# Improving a Small Protein Binder, One Variant at a Time

The target is a cysteine proteinase inhibitor from Lamiales, a plant order. The binder covers a stretch of it made of one strand, the loops beside it, and a nearby greasy patch. Both the structures and the binding outcomes below are computed, not measured, so whether any of these designs binds in reality is unknown.

Target sequence: MDNLIFDQKAYSEYMDDLNYSQGFYVTPGRDGSVLVGRIRRVGEYSGDLYRKAEQAARFAVEEHNKEEGEKGLLKFLRIVNLNVEPAAAAVYYITMAAADSAGETCHYQAKVWEKINTGYKLQIFRLAPYWLKFSDKLANNFCCIRIDKLMPWMNESYIYYKCFYRAHKELLGVEVVHNEQRGSGRGVLWFKTWAEAESVVNKYAGKMMPSTNMFYEFDLNISP

Starting binder sequence: MKIYLDLPPNPSEELLREIDEVLKKYGLKIVDPNGIYVEADSLTEEEVADLLEELDEVFSKAQ

This is the structural model for those sequences.
């Protein structure tokens, strides 16, 4: 039986986002509300929980390195997005930046279960589905467009899973860069062809970005 | 801000008591028994983070 925690529409949206992203994206609550008892997004202000998540991320990279051997060696750099689920003790859904053996920073997703009094178990480790490696960009003549005026909380997970969930067939990659001094960010969206890029712009132009009162601010200049 | 509690259909009295104990530490109480949530407008961001971690621990034990 559903325990109606917010209004029915908000709960359904939350569950859809959670299921679709396999836990790597969580819908922000209306008016800043938060749900406890299920998976929720956690920021740096959560102190101990965030530090525990960094430990889980390092564990995940170490486990990956053992299993993949020399080809897949990675170095953990930082958490990009964190969701945590209370589950005897916790499950961490970590989007992280890690450097590969060539020194390239990519985004990876890890799901790590912290068992009560036992330790960690790695359940998922993969390149983030929105990440387009530099080598692929060099080997191809991919197109890109930009989205301007992103809020500081708007990261690749939000852009990929929430904003453009209906465009995953066209969208090859998402990168977000925040300029701390301006207080705003820029997203770069990669596509195989200009026709596909134009199709996405036309589909979203004039619409509000999800969970905000802001419109998509596309920059029609196609240079990164 | 509203903090919603995802309770199981028939929550144990112990679970409810542990939640209440955490809320009382912060001077909070449940606003709507049917849609169980609390208003945390009186708390700072740091207090909210601490509260959420304590509630996470309560729910973790209920798993």
């Amino acid at each position: 039986m559903d325990n109606l925690i917010f209004d029915q529409k908000a709960y359904s949206e939350y569950m859809d986002d959670l299921n679709y992203s396999q836990g790597f994206y969580v819908t922000p609550g209306r008016d800043g509300s938060v749900l406890v008892g299920r998976i929720r997004r956690v920021g740096e202000y959560s102190g101990d929980l965030y530090r525990k998540a960094e430990q889980a991320a390092r564990f995940a990279v170490e486990e990956h390195n053992k299993e993949e051997g020399e080809k897949g060696l990675l170095k953990f750099l930082r958490i990009v997005n964190l969701n945590v689920e209370p589950a005897a003790a916790a499950v961490y859904y970590i989007t992280m930046a890690a450097a590969d053996s060539a020194g390239e920073t990519c985004h990876y997703q890890a799901k790590v279960w912290e068992k009560i009094n036992t330790g960690y178990k790695l359940q998922i480790f993969r390149l983030a589905p929105y990440w387009l490696k530099f080598s692929d960009k060099l080997a191809n003549n991919f197109c890109c467009i930009r989205i301007d005026k992103l809020m500081p909380w708007m990261n690749e997970s939000y852009i990929y899973y929430k904003c453009f969930y209906r465009a995953h067939k066209e969208l090859l990659g998402v990168e977000v860069v925040h300029n701390e001094q301006r207080g705003s960010g820029r997203g770069v969206l990669w596509f195989k062809t200009w026709a596909e890029a134009e199709s996405v712009v036309n589909k979203y132009a004039g619409k509000m970005m999800p969970s905000t009162n802001m419109f998509y601010e596309f920059d029609l200049n196609i240079s990164p | 801000m509203k903090i919603y509690l995802d309770l199981p259909p028939n929550p144990s009295e112990e679970l409810l008591r542990e939640i209440d104990e955490v809320l009382k530490k912060y001077g909070l109480k449940i606003v709507d028994p049917n849609g169980i949530y609390v208003e945390a407008d009186s708390l700072t961001e740091e207090e909210v983070a601490d509260l959420l971690e304590e509630l996470d621990e309560v729910f973790s034990k209920a798993q």

In the starting model, the binder's first strand pairs backbone to backbone with the target's Val34 and Val36. Tyr4 lies over the target's Ile5, Phe6, Ser33 and Leu35, and the binder's Asp6 forms a salt bridge with the target's Arg38. The binder's second helix adds Leu52 against Val34 and Arg40, Asp56 in a salt bridge with Arg40, and Phe59 on Val36, Gly37 and Pro86. Each variant below is made from the running best, which at first is this starting design.

**Variant 1.** K2R+E53L changes the first strand and the second helix. Lys2 pairs through its backbone with the target's Val34, while Glu53 rests on Leu49 with its negative charge close to that of the target's Asp48. K2R+E53L, when placed in the running best, is predicted to leave binding about where it was, so the starting design stays. Arg2 keeps the backbone pairing and Leu53 still covers Leu49, which may be why so little changes.

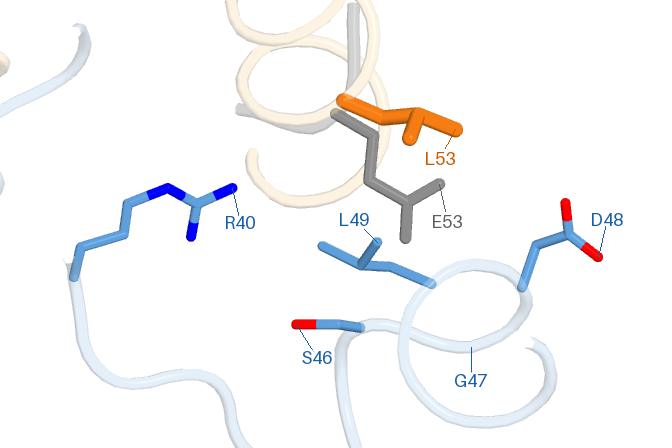
Close-up of E53L near the target's Arg40, Asp48 and Leu49, with the old side chain gray, the new one orange and the target's residues blue. Dashes in these pictures mark polar contacts in a single prediction; only those that persist from model to model count as bonds in the text.

**Variant 2.** L5W alters the middle of the first strand, where Leu5 makes only slight contact with the target's Ile5 and Val36. When L5W is modeled, the complex with the target is strongly destabilized, and the mutation is dropped. The model gives no reliable placement for Trp5, so its contacts cannot be read. Tryptophan is much bulkier than leucine, and probably does not fit here.

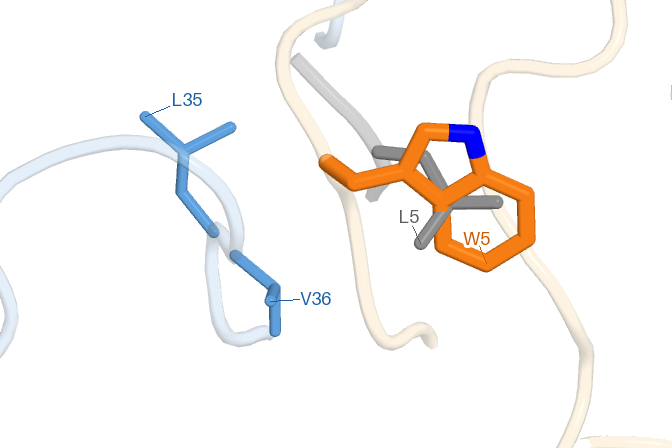
Close-up of L5W, laid onto the earlier design's pose, near the target's Leu35 and Val36.

**Variant 3.** M1G+I36K+Y37E+D50K spreads four mutations over the binder. Met1 covers the target's Val34; Ile36, Tyr37 and Asp50 have no lasting contact with the target. In this variant, the binder's predicted hold on the target is weaker, and the running best is unchanged. Gly1 only grazes Asp31, and Lys36 grazes Asn3 and Leu4. Losing methionine's greasy side chain from Val34 may contribute, but the four mutations cannot be separated.

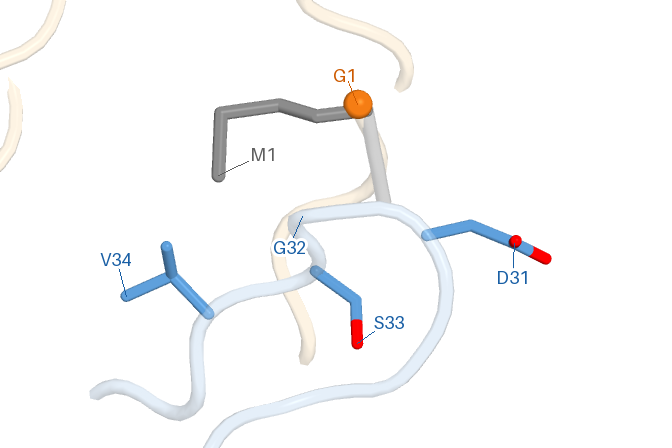
Close-up of M1G near the target's Asp31, Gly32, Ser33 and Val34.

**Variant 4.** S60F acts on the second helix, where Ser60 sits against the target's Pro86 and Ala89. Where S60F is made, this binder's predicted affinity climbs, and Phe60 is carried forward. The new side chain reaches Leu49, Val84, Pro86, Ala89 and Ala90. Elsewhere, Glu53 now rests on Asp48 and Glu57 forms a salt bridge with the target's Lys52, while Asp6 no longer touches Leu35. The likely reason is that a large aromatic ring covers more of this greasy patch than a small polar serine.

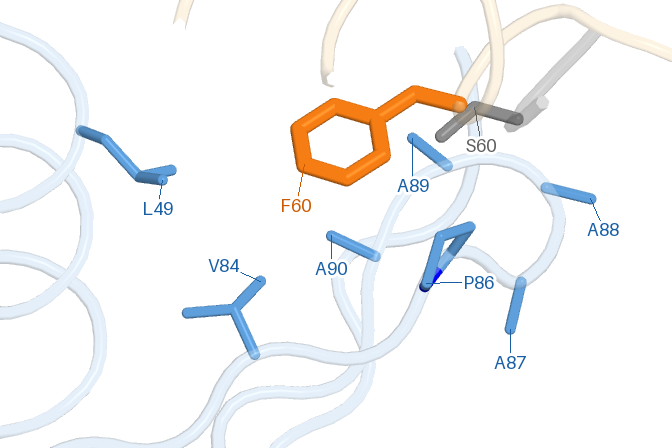
Close-up of S60F near the target's Leu49, Val84, Pro86, Ala89 and Ala90.

**Variant 5.** M1Y+Y4G+D6E+L52G changes four residues that all touch the target. Met1 and Leu52 cover Val34. Tyr4 pairs through its backbone with Val34 and Val36, and its side chain lies on Asn3, Ser33 and Leu35 and hydrogen-bonds to the backbone of Asp2. Asp6 pairs with Val36 and forms a salt bridge with Arg38. This variant is likely to bind the target far less avidly than the running best, and is set aside. None of the four new residues is placed with confidence. Glycine at positions 4 and 52 removes two contacting side chains, a plausible cause, though the mutations came together.

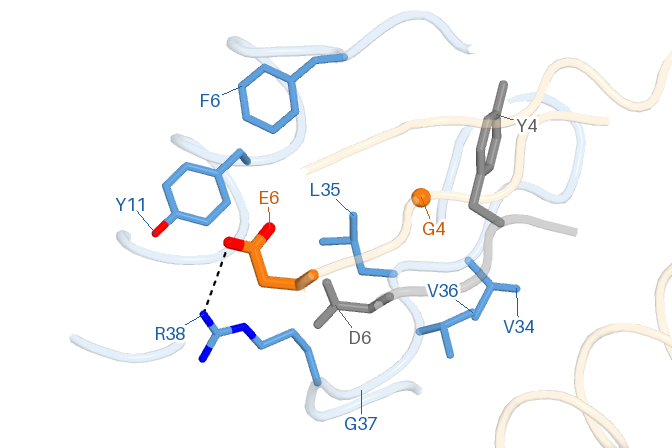
Close-up of Y4G and D6E near the target's Val34, Leu35, Val36 and Arg38.

**Variant 6.** D6A+Q63S pairs a loop mutation with one at the binder's last residue. Asp6 has its salt bridge with the target's Arg38, lies on Gly37 and Arg38, and pairs with Val36; Gln63 has no lasting contact. D6A+Q63S, when placed in the running best, is predicted to shift binding favorably, and both mutations are carried forward. Ala6 gives up the salt bridge but keeps the backbone pairing and touches Leu35, Gly37 and Arg38. Ser63 meets Pro86, and its side chain hydrogen-bonds to the backbone of Ala87 and Ala88. Those new bonds may outweigh the lost charge pair, but neither mutation can be credited alone.

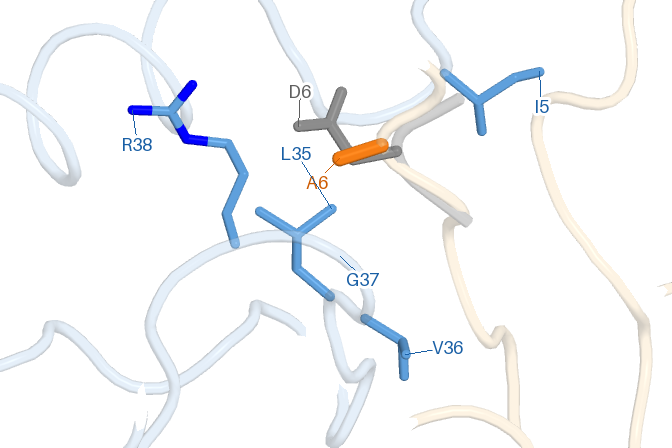
Close-up of D6A near the target's Leu35, Val36, Gly37 and Arg38.

**Variant 7.** M1Y+A6W+E46L+D56Y touches both ends of the interface. Met1 covers Val34, Ala6 lies on Leu35, Gly37 and Arg38, and Asp56 holds its salt bridge with Arg40; Glu46 has no lasting contact. When these mutations are modeled together, the complex is predicted to be strongly destabilized, and all four are dropped. No dependable position emerges for the new residues. Tyrosine cannot supply the negative charge that faced Arg40, which may be part of the problem.

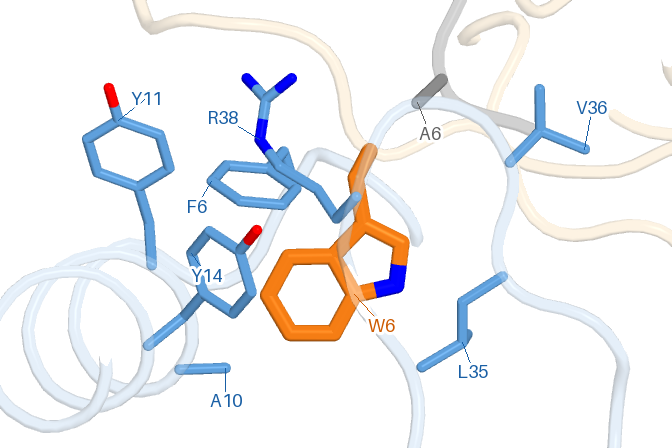
Close-up of A6W near the target's Leu35, Val36 and Arg38.

**Variant 8.** F59L+S63Q works at the end of the second helix and beyond it. Phe59 covers the target's Val36, Gly37 and Pro86, while Ser63 touches Pro86 and hydrogen-bonds to the backbone of Ala87 and Ala88. In the F59L+S63Q variant, the binder's predicted hold on the target is much weaker, so Phe59 and Ser63 stay. The new side chains have no trustworthy placement. Leucine lacks phenylalanine's aromatic ring, which may matter, but this pair does not say which mutation does the harm.

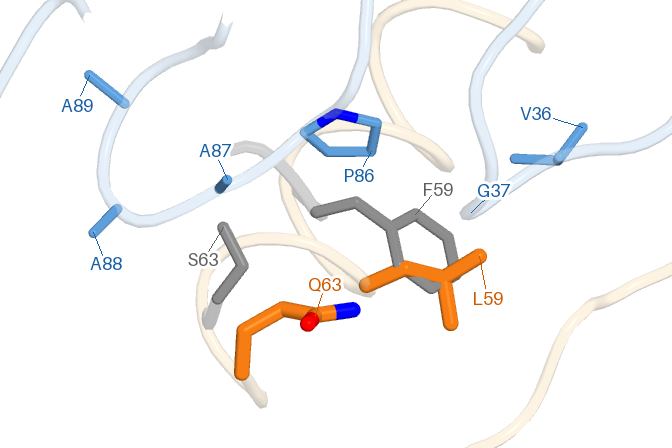
Close-up of F59L and S63Q near the target's Val36, Gly37, Pro86, Ala87 and Ala88.

**Variant 9.** L5P+K61R returns to the first strand and adds a helix mutation. Leu5 only brushes the target's Val36, and Lys61 only brushes Ile116. Where L5P+K61R is made, this binder's predicted affinity slips, and neither mutation is kept. Pro5 gains a hydrogen bond from its backbone to Asn3, and Glu53 gains bonds to the backbone of Asp48 and Leu49, but Tyr4 leaves Ile5 and Arg61 has no lasting contact. Proline's rigid ring generally suits strands poorly, a possible reason for the loss.

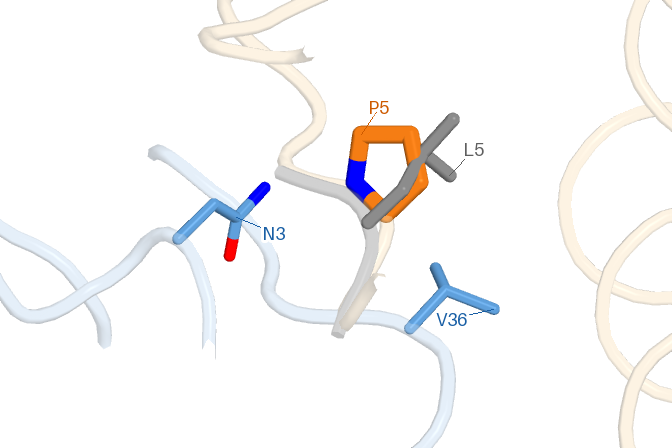
Close-up of L5P near the target's Asn3 and Val36.

**Variant 10.** I30T+N34Q+Y37T+E39D changes residues at the edge of the interface. Asn34 just reaches the target's Met1; Ile30, Tyr37 and Glu39 have no lasting contact. The I30T+N34Q+Y37T+E39D variant is likely to bind the target more avidly than the running best, and all four mutations are carried forward. Thr37 now grazes Ile5, and the other three make no lasting contact. Farther off, Glu53's side chain hydrogen-bonds to the backbone of Asp48 and Leu49, while Tyr4 leaves Leu35. The contacts offer only a partial explanation, and no single mutation can be credited.

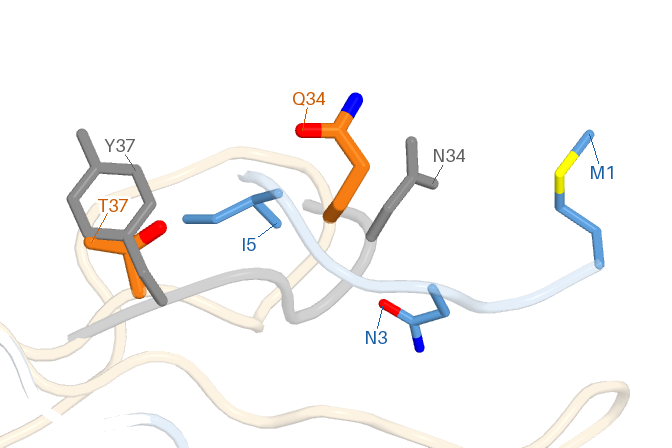
Close-up of N34Q and Y37T near the target's Met1, Asn3 and Ile5.

**Variant 11.** L55F+F59M+F60D+S63G rewrites much of the binder's far end. Leu55 grazes Val36, Phe59 covers Val36, Gly37 and Pro86, and Phe60 fills the patch from Leu49 to Ala90. Ser63 touches Pro86 and Ala87 and bonds to the backbone of Ala87 and Ala88. This combination, when placed in the running best, is predicted to shift binding sharply and unfavorably, so it is discarded. The new contacts cannot be read with confidence. A charged aspartate in a greasy patch is a likely contributor, though not an isolated one.

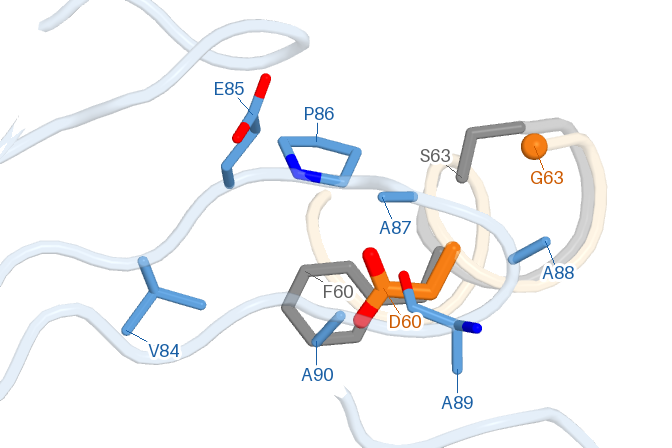
Close-up of F60D and S63G, laid onto the earlier design's pose, near the target's Val84, Pro86, Ala87, Ala88 and Ala90.

**Variant 12.** F59L+K61R tests leucine at position 59 with a different partner. Phe59 covers Val36, Gly37 and Pro86, and Lys61 only skims Ile116. When F59L+K61R is modeled, the complex with the target is strongly destabilized, and the running best stands. Here the new pose is readable: Leu59 keeps Val36 and Gly37 but loses Pro86, and Arg61 has no lasting contact. Tyr4 also leaves Ile5, Phe60 leaves Val84, and Glu53 loses its bond to the backbone of Leu49. Leucine's smaller, non-aromatic side chain probably covers this surface less well.

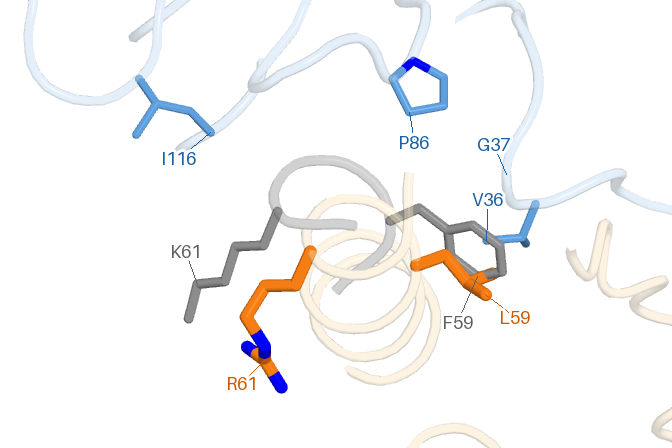
Close-up of F59L and K61R near the target's Val36, Gly37, Pro86 and Ile116.

**Variant 13.** I3Y+L5V changes two neighbors of Tyr4 in the first strand. Ile3 lightly touches the target's Val34 and Val36, and Leu5 lightly touches Asn3 and Val36. In the I3Y+L5V variant, the binder's predicted hold on the target is far weaker, and both original residues remain. Neither new side chain settles into a believable position. One mutation adds bulk and the other removes it, so a poorer fit is plausible, but the two effects cannot be told apart.

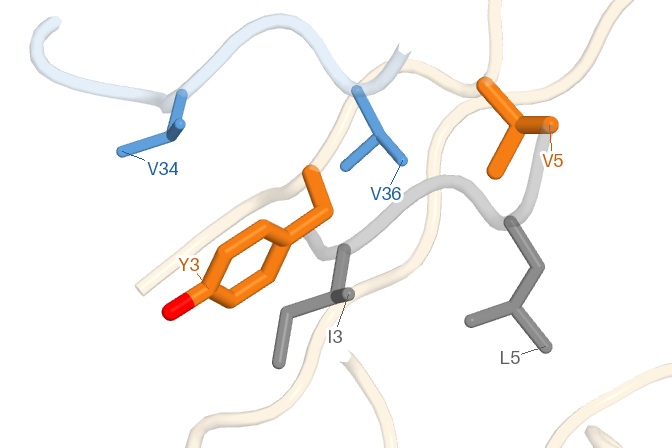
Close-up of I3Y and L5V near the target's Val34 and Val36.

**Variant 14.** L55Q+D56T alters adjacent residues on the second helix. Leu55 grazes Val36, and Asp56 forms the salt bridge with the target's Arg40. Where L55Q+D56T is made, this binder's predicted affinity falls steeply, and neither mutation is adopted. The model is unsure where Gln55 and Thr56 go. Threonine is uncharged, so it cannot replace the salt bridge, a likely part of the cost; polar glutamine in place of leucine may add to it.

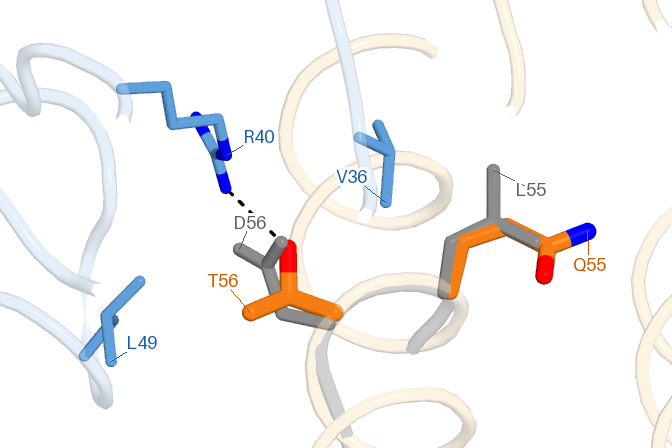
Close-up of L55Q and D56T near the target's Val36, Arg40 and Leu49.

**Variant 15.** L7S stands alone, in the loop after the first strand, where Leu7 makes slight contact with the target's Asn3. The L7S variant is likely to bind the target less avidly than the running best, so Leu7 is retained. Ser7 grazes Asp2 and Asn3, and Ile36 moves onto Asn3, but Tyr4 leaves Ile5 and Glu53 loses its bond to the backbone of Leu49. Serine is smaller and more polar than leucine, which may unsettle this region.

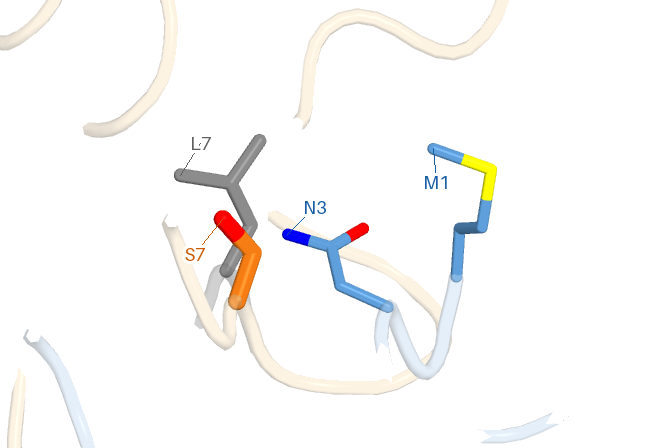
Close-up of L7S near the target's Met1 and Asn3.

**Variant 16.** L5I is a subtle swap between two greasy residues of equal size. Leu5 lightly touches the target's Asn3 and Val36. L5I, when placed in the running best, is predicted to shift binding unfavorably, and Leu5 stays. Ile5 makes the same light contacts, so the position itself does not explain the loss. The changes appear elsewhere: Ala6 leaves Leu35, and Glu53 loses its bonds to the backbone of Asp48 and Leu49.

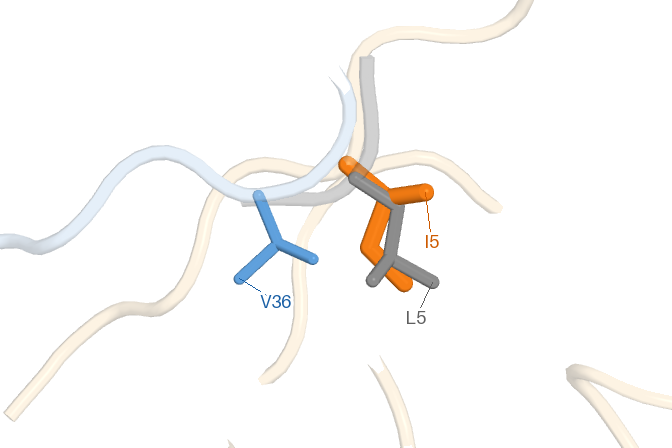
Close-up of L5I near the target's Val36.

**Variant 17.** A6D+D50K+F60A+S63Q brings aspartate back to position 6 and changes three other sites. Ala6 lies on Leu35, Gly37 and Arg38; Phe60 covers Leu49, Val84, Pro86, Ala89 and Ala90; Ser63 bonds to the backbone of Ala87 and Ala88; Asp50 has no lasting contact. When this variant is modeled, the complex is predicted to be destabilized, and the running best is kept. Asp6 regains its salt bridge with Arg38 and hydrogen-bonds to Tyr11. However, Ala60 reaches only Pro86 and Ala89, and Gln63 keeps only Ala87. The lost greasy coverage may outweigh the regained charge pair.

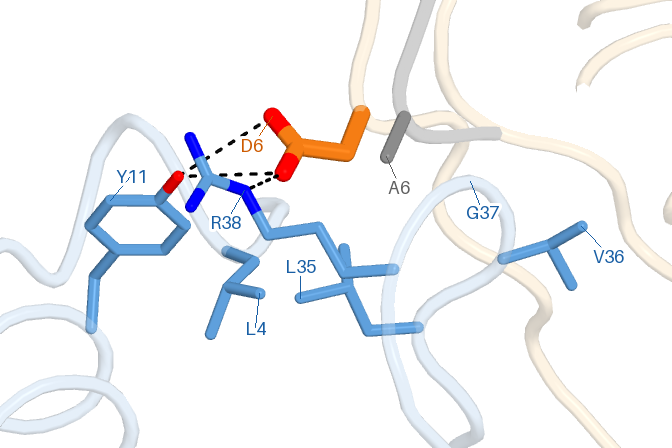
Close-up of A6D near the target's Tyr11, Leu35, Val36, Gly37 and Arg38.

The overall best is therefore the design from variant 10, which combines S60F, D6A+Q63S and I30T+N34Q+Y37T+E39D. It is predicted to bind far better than the starting design.

Final binder sequence: MKIYLALPPNPSEELLREIDEVLKKYGLKTVDPQGITVDADSLTEEEVADLLEELDEVFFKAS

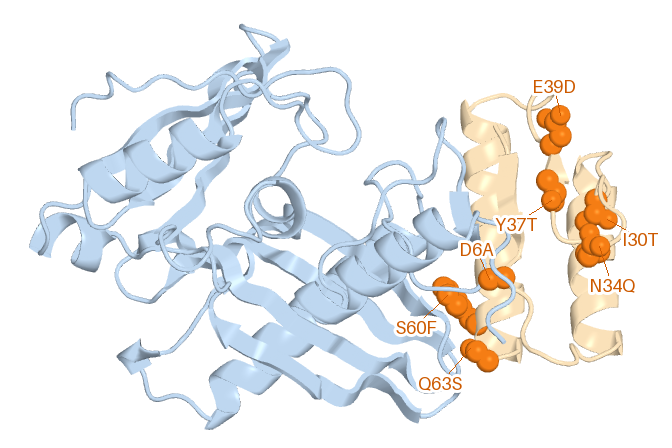
The whole final complex, with the target pale blue, the binder pale orange and the side chains that differ from the start shown as orange spheres.

**What this target wants from a binder**

The predictions favor a broad aromatic side chain on the patch formed by the target's Leu49, Val84, Pro86, Ala89 and Ala90. Phenylalanine at binder position 60 gives the clearest gain, since S60F was tested alone; alanine and aspartate there appear only in weaker combinations. Phenylalanine also looks best at position 59, against Val36, Gly37 and Pro86, because every variant that replaces it falls far behind, though always with a partner mutation.

The first strand should keep its backbone pairing with Val34 and Val36. Leucine at position 5 is worth preserving despite its slight contacts: tryptophan and isoleucine each do worse alone, and proline and valine do worse in company. Leucine at position 7 also merits keeping.

Near the target's Arg40, a negative charge at position 56 seems valuable, although its replacements were never tested alone. Near Arg38, charge appears less essential: small alanine at position 6 belongs to the best design, while tryptophan, glutamate and a return to aspartate all sit in weaker combinations. Serine at position 63 can bond to the backbone of Ala87 and Ala88, but its benefit is not separated from that of D6A.

What to avoid, on these predictions, is shrinking or charging the side chain on the greasy patch, disturbing the first strand, and trading away the acid that faces Arg40. The mutations at positions 30, 34, 37 and 39 are best treated as a set, since nothing shows which of them helps.